# Shaping a minibinder for an FMN-binding regulator

The target is an FMN-binding negative transcriptional regulator from Pseudomonadota. Its site combines helices, strands and loops, with hydrophobic side chains lying near two arginines.

Target sequence: MGVRVDRFAPRSDADLLRLVQQQPLAWVVSGSVADDNFRSTLLPILAETDADGRIVRLVGHFARSNDQYKLLMQNPKAVMLVLGSNGYISPSWMQDRTQAPTWNYASAQFFVDVEFFEQPAAIEAHLRELVDTMERQTPRADRAPAWKVDDMGPRYGSLAQRVIGFRAQIRNVRARFKLGQDERDDVLTDIMTGLEQGARAELHTWMREFNPGRG

Our 67-residue starting binder: MTEEELYIEQLDKLLDEAEDLAINEGYGVNDIKDILKERFPKYFPDSEVDLIIKYYQFFLPGVIKDN

This is the structural model for those sequences.
Amino acid sequence: MGVRVDRFAPRSDADLLRLVQQQPLAWVVSGSVADDNFRSTLLPILAETDADGRIVRLVGHFARSNDQYKLLMQNPKAVMLVLGSNGYISPSWMQDRTQAPTWNYASAQFFVDVEFFEQPAAIEAHLRELVDTMERQTPRADRAPAWKVDDMGPRYGSLAQRVIGFRAQIRNVRARFKLGQDERDDVLTDIMTGLEQGARAELHTWMREFNPGRG
Amino acid sequence: MTEEELYIEQLDKLLDEAEDLAINEGYGVNDIKDILKERFPKYFPDSEVDLIIKYYQFFLPGVIKDN
């Protein structure tokens, strides 16, 4: 008798952390259509972890002028949606043409209660950590220094005073890492070969098309 | 008043107007840039307006929409 297992769960909390670190832009979704206060904002988040490496809070910021912030002050419940790596898996890559197409992806839904912070020093610390985190992941030419908030010069204060910071306490997580775990070995080999031949090129192609004769 | 203090004062005014154009008038980023360049030519060259709005969109997401 077979026992059903969730083959699409993350392997560990480290997979969730990696997902957020690699794909920090999240949709923050709150409210309801029934109350005419449904809102969403795409914004970057950072993860805070406990001693066991679990993500316990998501940290980010809103513009003070964004009305979603004001609505969350009244009702702090939100969902933060992270979509990581994803792609269409074509049976045309496979020797077995009877295989069905699918989408592979890594994703998480974080159900949260959002709390705000306004202290200028805390906001600065958050914004510096965001930039520093992103810069550590950024490839660049040899000897090019990482960009820093300090490089904004006197503009920083005017922008930062318009920011409100948040910590979102995680109530629950629904994650799905559908990455070929249920595929036969021969099909998985064919998928891996197909992905190597072209899967990373799409953003590069779009950017070239939209910037002809440039770059 | 120092040059830096004047710059910051005008930057705050420019950012207030950018937010008003986005929130209350419904303009997208390209129209906002064009309007600000017209309203603030004494204090900001066109390239500085472009830079300021790019900083704004990075640090203050979800207010000024990409057209």
């Amino acid at each position: 008798m077979g026992v059903r297992v969730d083959r699409f769960a993350p392997r560990s909390d480290a997979d969730l952390l990696r997902l957020v670190q690699q794909q920090p832009l999240a949709w923050v979704v709150s409210g309801s259509v029934a109350d005419d206060n449904f809102r969403s904002t795409l914004l970057p988040i950072l993860a805070e972890t406990d001693a066991d490496g679990r993500i316990v809070r998501l940290v980010g910021h809103f513009a003070r002028s964004n009305d979603q912030y004001k609505l969350l002050m009244q009702n702090p419940k939100a969902v933060m949606l992270v979509l990581g790596s994803n792609g269409y898996i074509s049976p045309s890559w496979m020797q077995d043409r009877t295989q069905a197409p699918t989408w592979n992806y890594a994703s998480a839904q974080f159900f949260v209660d959002v709390e705000f912070f306004e202290q200028p020093a805390a906001i600065e610390a958050h914004l510096r950590e965001l930039v520093d985190t992103m810069e550590r992941q950024t490839p660049r030419a040899d000897r090019a220094p990482a960009w820093k908030v300090d490089d904004m010069g006197p503009r920083y204060g005017s922008l930062a005073q318009r920011v409100i910071g948040f910590r979102a306490q995680i109530r629950n997580v629904r994650a799905r890492f559908k990455l070929g775990q249920d595929e036969r070995d021969d099909v998985l080999t064919d998928i891996m070969t197909g992905l190597e031949q072209g899967a990373r090129a799409e953003l590069h192609t779009w950017m070239r098309e939209f910037n002809p004769g440039r770059g | 008043m120092t040059e830096e203090e004047l710059y910051i004062e005008q930057l705050d005014k420019l950012l207030d107007e950018a937010e008003d154009l986005a929130i209350n008038e419904g303009y997208g980023v390209n129209d906002i840039k064009d309007i600000l360049k017209e309203r603030f030519p004494k204090y900001f060259p066109d390239s500085e307006v472009d830079l300021i709005i790019k900083y704004y969109q990075f640090f203050l997401p979800g207010v000024i929409k990409d057209n």

All structures and binding effects here are computed rather than measured, and may be mistaken. Every change is made to the binder, starting from the running best.

## Helix 3 and the following loop

Problem: Is the D16I, E48D, F58V, F59W variant expected to bind less well than the starting design?

Solution: Yes, far weaker binding is predicted, and the binder cannot be placed reliably. Originally, binder D16 and E48 pair with target R162 and R155, F58 grazes target V131, and F59 nestles among target L127, V131, W147 and M152. Lost charge pairing or crowding by tryptophan could be responsible.

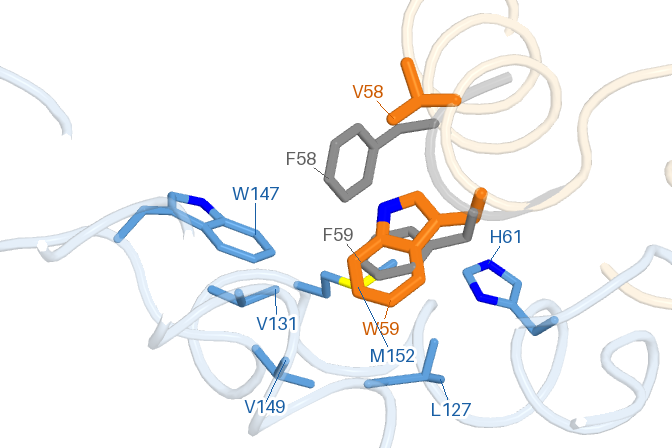
F59W and F58V near target L127, V131, W147 and M152, with old side chains gray, new ones orange and target residues blue. Each close-up shows one of several predicted models, with close polar atoms joined by dashes; a bond that most other predictions lack is treated as absent in the text.

Problem: With E19D and L60K, does the modelled binder become less sticky?

Solution: Yes, it is predicted to be less sticky. Shortening binder E19 loses its salt bridge to target R162. Binder L60 rests against target A63, R162 and V163, whereas lysine keeps only the alanine contact and brings a positive charge near the arginine, probably repelling it.

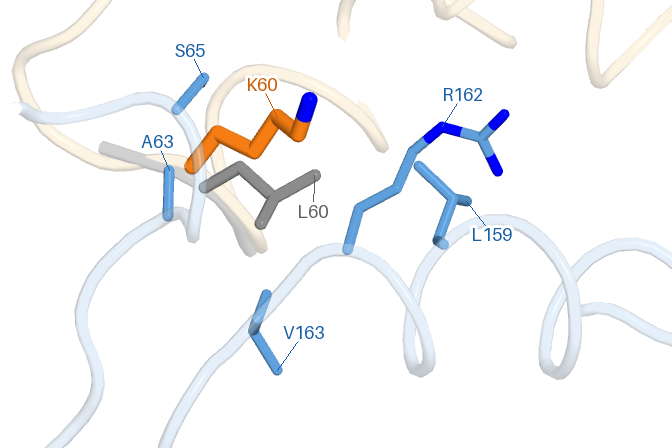
L60K beside target A63, R162 and V163.

## Helices 1 and 3

Problem: Is predicted binding lost with E9K?

Solution: No, predicted binding is preserved. Neither side chain at this helix 1 position steadily touches the target, which probably explains why reversing its charge matters little. We keep the starting design.

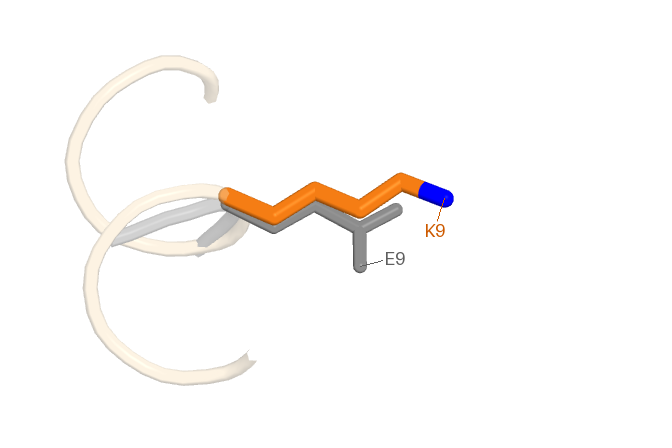
E9K, with no target residue close enough to draw.

Problem: Would the Y56H variant be expected to bind less well than the running best?

Solution: No, comparable binding is predicted. Either ring on helix 3 lies against target L159, so the smaller one seems sufficient. The change is not kept.

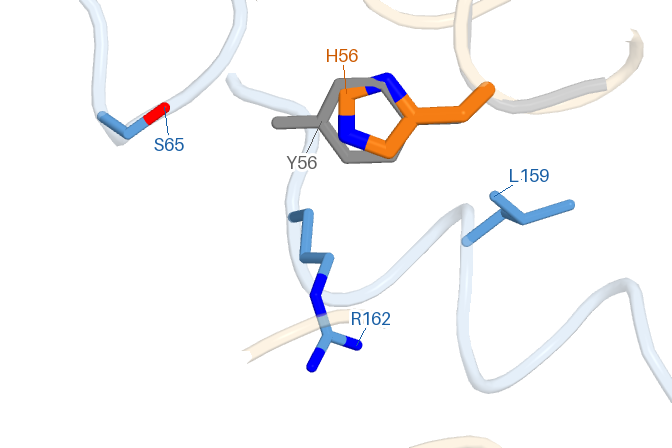
Y56H near target S65, L159 and R162.

Problem: Are Y7I, L11F, L15F and F58W predicted to make the binder less sticky?

Solution: Yes, it is predicted to be far less sticky, with no dependable bound arrangement. Binder Y7, L11 and L15 normally line the target stretch from P154 to R162. Isoleucine cannot make the tyrosine's hydrogen bond to target R155, and three enlarged side chains may crowd the interface.

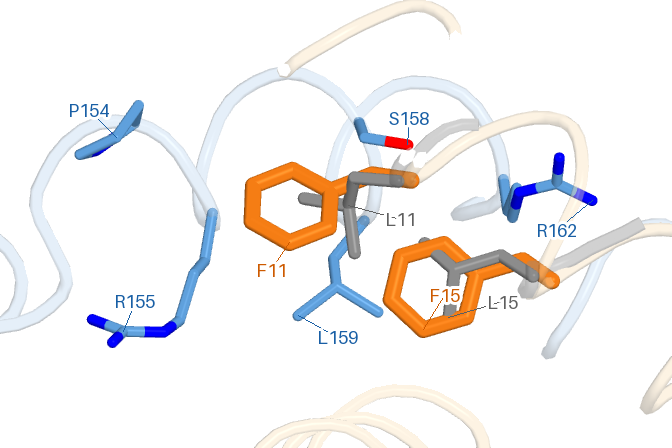
L15F and L11F along target R155, S158, L159 and R162.

Problem: Is computed binding lost with L15D and L60D?

Solution: Yes, predicted binding declines sharply, and no convincing complex emerges. Binder L15 had covered target S158, L159 and R162, and L60 had met target A63, R162 and V163. Despite the nearby arginine, aspartates probably pay heavily for shedding water against this partly nonpolar surface.

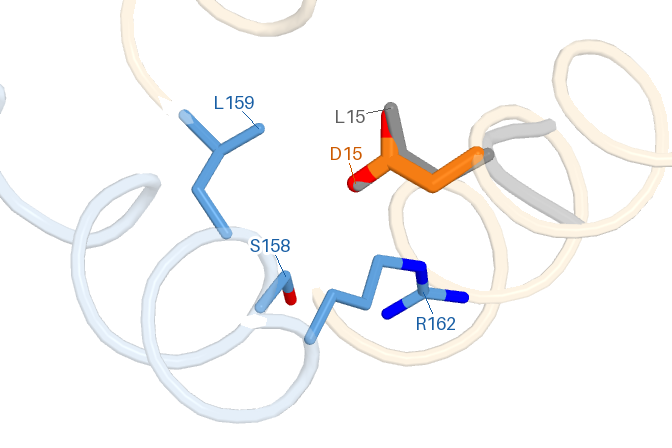
L15D, overlaid on the earlier design's pose, beside target S158, L159 and R162.

## The hydrophobic patch and its neighbors

Problem: Is weaker binding expected from F59I?

Solution: No; better binding is predicted, and this becomes the running best. Isoleucine retains the backbone hydrogen bond to target H61 and contact with target L127 and M152, trading target V131 and W147 for L159. Its branched shape may fit this setting better, even though binder D12 loses its salt bridge to target R162.

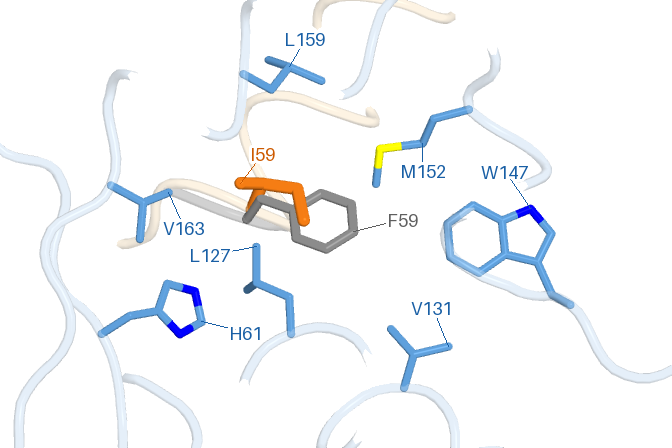
F59I among target H61, L127, M152 and L159.

Problem: With D12H, L15I, Y55V and L60V, does the modelled binder become less sticky?

Solution: Yes, it is expected to be less sticky. Binder I15 reaches only target R162, V55 keeps only target L159, and H12 drops the hydrogen bond to target Q161. Binder V60 retains the leucine's partners, so thinner packing at 15 and 55 is a plausible cause.

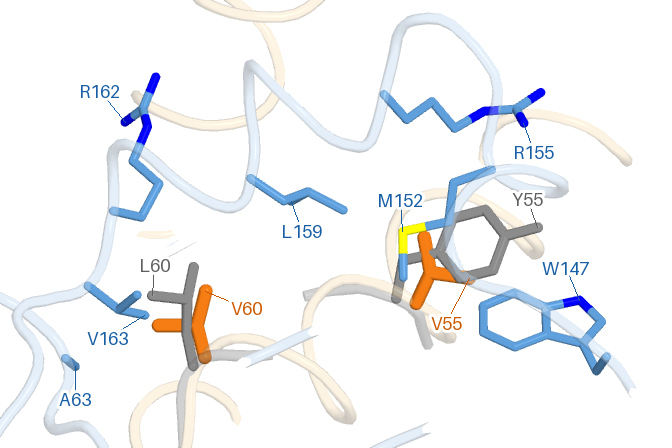
L60V and Y55V with target A63, W147, M152, L159 and V163.

Problem: Is predicted binding lost with L15Y and L51Y?

Solution: Yes, computed binding falls steeply, leaving the binder's placement uncertain. Binder L51 on helix 3 only brushes target R155, while L15 sits against target S158, L159 and R162. A bulky ring may fit poorly at 15, though this step cannot separate the two changes.

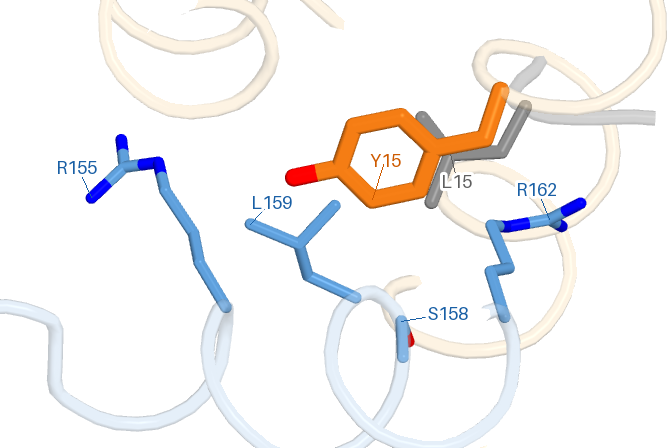
L15Y beside target S158, L159 and R162.

Problem: Would the D16S, E19Y, I23V, I59V variant be expected to bind less well?

Solution: Yes, much weaker binding is predicted, without a trustworthy complex. Both acids that paired with target R162 are gone, and binder V59 offers the hydrophobic patch less surface. Binder I23 only skimmed target S65, so it probably matters less.

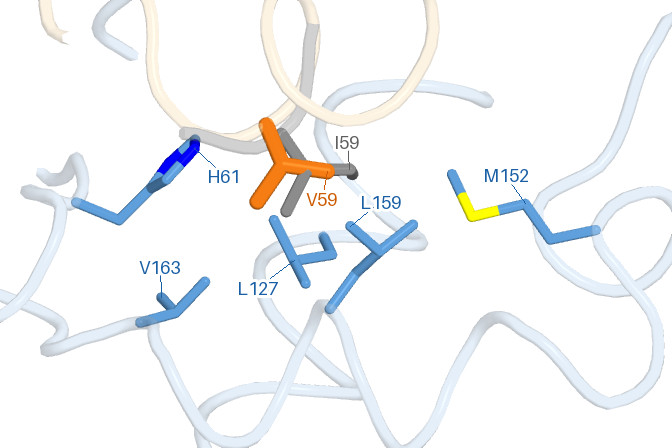
I59V, overlaid on the earlier design's pose, among target L127, M152 and L159.

Problem: Are D12I, E48S, Y55E and F58Y expected to leave the binder less sticky?

Solution: Yes, predicted stickiness drops greatly, and no reliable fit is found. The changes remove side chains that hydrogen-bond to target S158 and Q161 and pair with target R155. They also put a charge where binder Y55 covered target W147 and M152, and a hydroxyl on the ring touching target V131. Any of these could hurt.

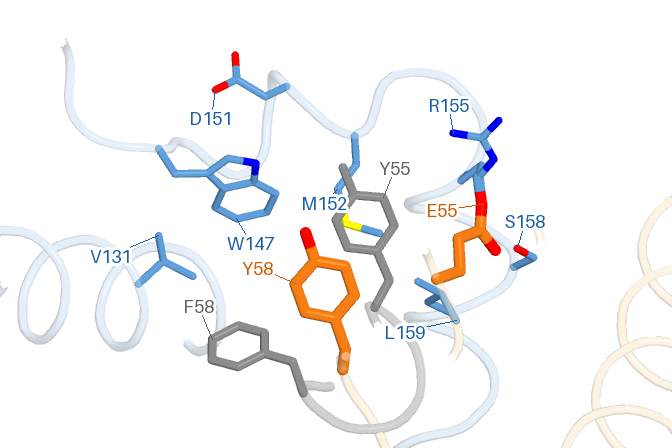
Y55E and F58Y near target V131, W147, M152 and R155.

## Around target L159 and R155

Problem: Is predicted binding lost with L15Y and L60V?

Solution: Yes, modelled binding declines. Binder Y15 gains a hydrogen bond to the backbone of target Y156, and V60 trades target R162 for L159. Meanwhile, binder I8 leaves target P154 and L11 leaves target R155, suggesting that the tyrosine nudges helix 1 out of place.

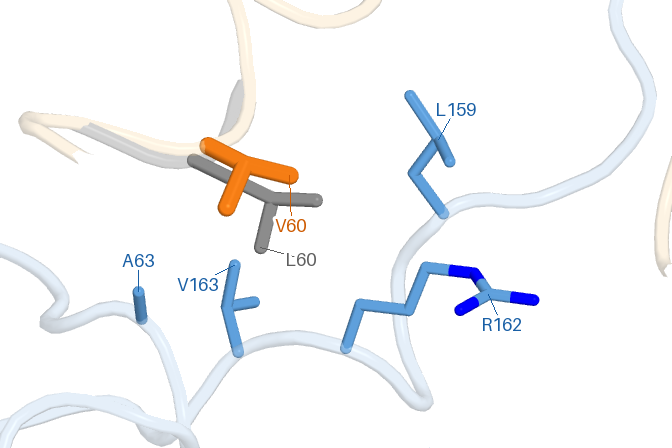
L60V among target A63, L159, R162 and V163.

Problem: Is weaker binding expected from E25Q, P45S, Y55L and D66E?

Solution: No, comparable binding is predicted, and the running best stands. Binder positions 25, 45 and 66 make no lasting target contact. Binder L55 keeps only target W147 of the tyrosine's partners; the contacts do not explain why this costs so little.

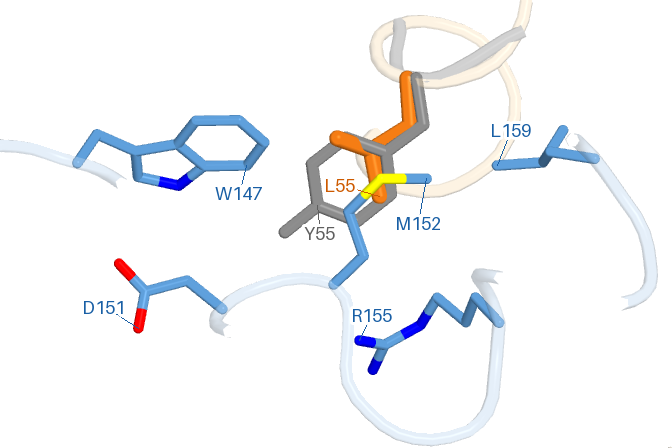
Y55L near target W147, M152, R155 and L159.

Problem: With Y56H and L60V, does the modelled binder become less sticky?

Solution: No, it is predicted to become stickier, and both changes are carried forward. Each smaller side chain keeps its partners, while binder P61 gains contact with target H61, perhaps because the loop settles closer. Y56H alone made little difference earlier, but on a different running best, so neither change earns sole credit.

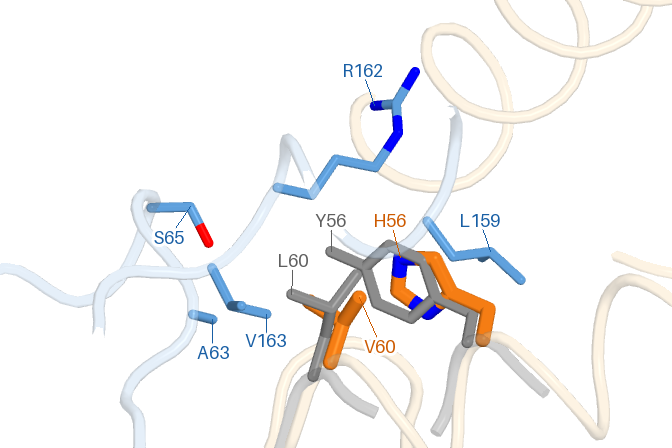
L60V and Y56H beside target A63, L159, R162 and V163.

Problem: Is computed binding lost with Y27K, L51Y, Y55L and I59F?

Solution: No, predicted binding is gained, and all four changes stay. Binder Y51 now leans on target R155, which position 55 gives up while retaining target W147, M152 and L159. Binder F59 recovers target V131 and W147, and loop position 27 remains off the interface. Since isoleucine won at 59 earlier, the preferred shape may depend on its neighbors, or the other changes may outweigh a cost.

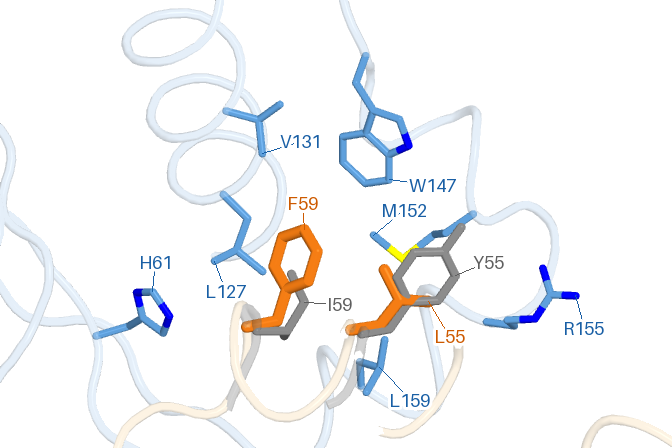
I59F and Y55L among target L127, V131, W147, M152 and L159.

Problem: Would the E4W, E19D, F59I, P61E variant be expected to bind less well?

Solution: Yes, far weaker binding is predicted. Binder W4 still touches target P154, and D19 still pairs with target R162. However, binder I59 gives up target V131 and W147, E61 loses target H61, and Y7 no longer lies against target R155. Replacing proline may also loosen the loop, but new contacts form too, and the size of the drop is only partly explained.

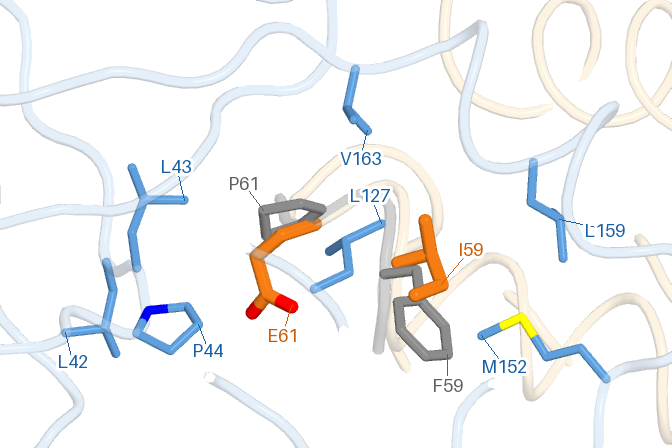
F59I and P61E with target L43, P44, L127 and M152.

## The whole interface

The best design carries Y27K, L51Y, Y55L, Y56H and L60V, with phenylalanine restored at 59. It is predicted to bind far better than the start, through a confidently modelled interface.

Final sequence: MTEEELYIEQLDKLLDEAEDLAINEGKGVNDIKDILKERFPKYFPDSEVDYIIKLHQFFVPGVIKDN

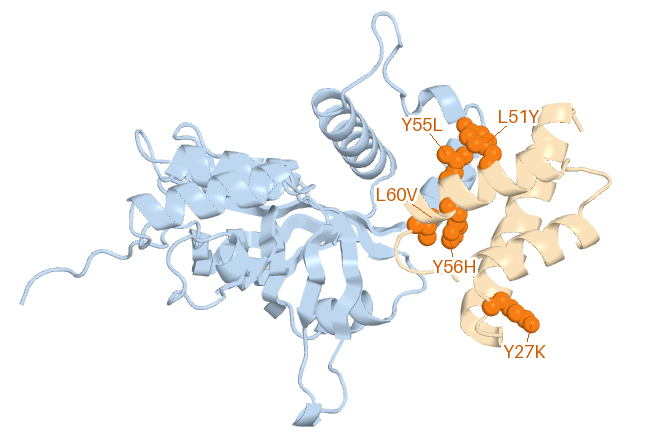
The final complex, with the target pale blue, the binder pale orange and side chains that differ from the start as orange spheres.

On binder helix 1, the predictions favor keeping Y7, L11 and L15 against the target helix, D12 hydrogen-bonded to target S158 and Q161, and the acids D16 and E19 paired with target R162. On helix 3, they favor an acid at 48 and a tyrosine at 51 beside target R155, hydrophobic residues at 55, 58 and 59 over the patch around target V131, W147 and M152, and a ring at 56 against target L159. In the following loop, compact nonpolar V60 and P61 suit the target's strands.

The predictions disfavor designs that replace binder L15, strip the acids facing the arginines, or put charge at binder positions 55, 60 or 61. Most of that evidence comes from grouped changes, so neighboring side chains are best judged together.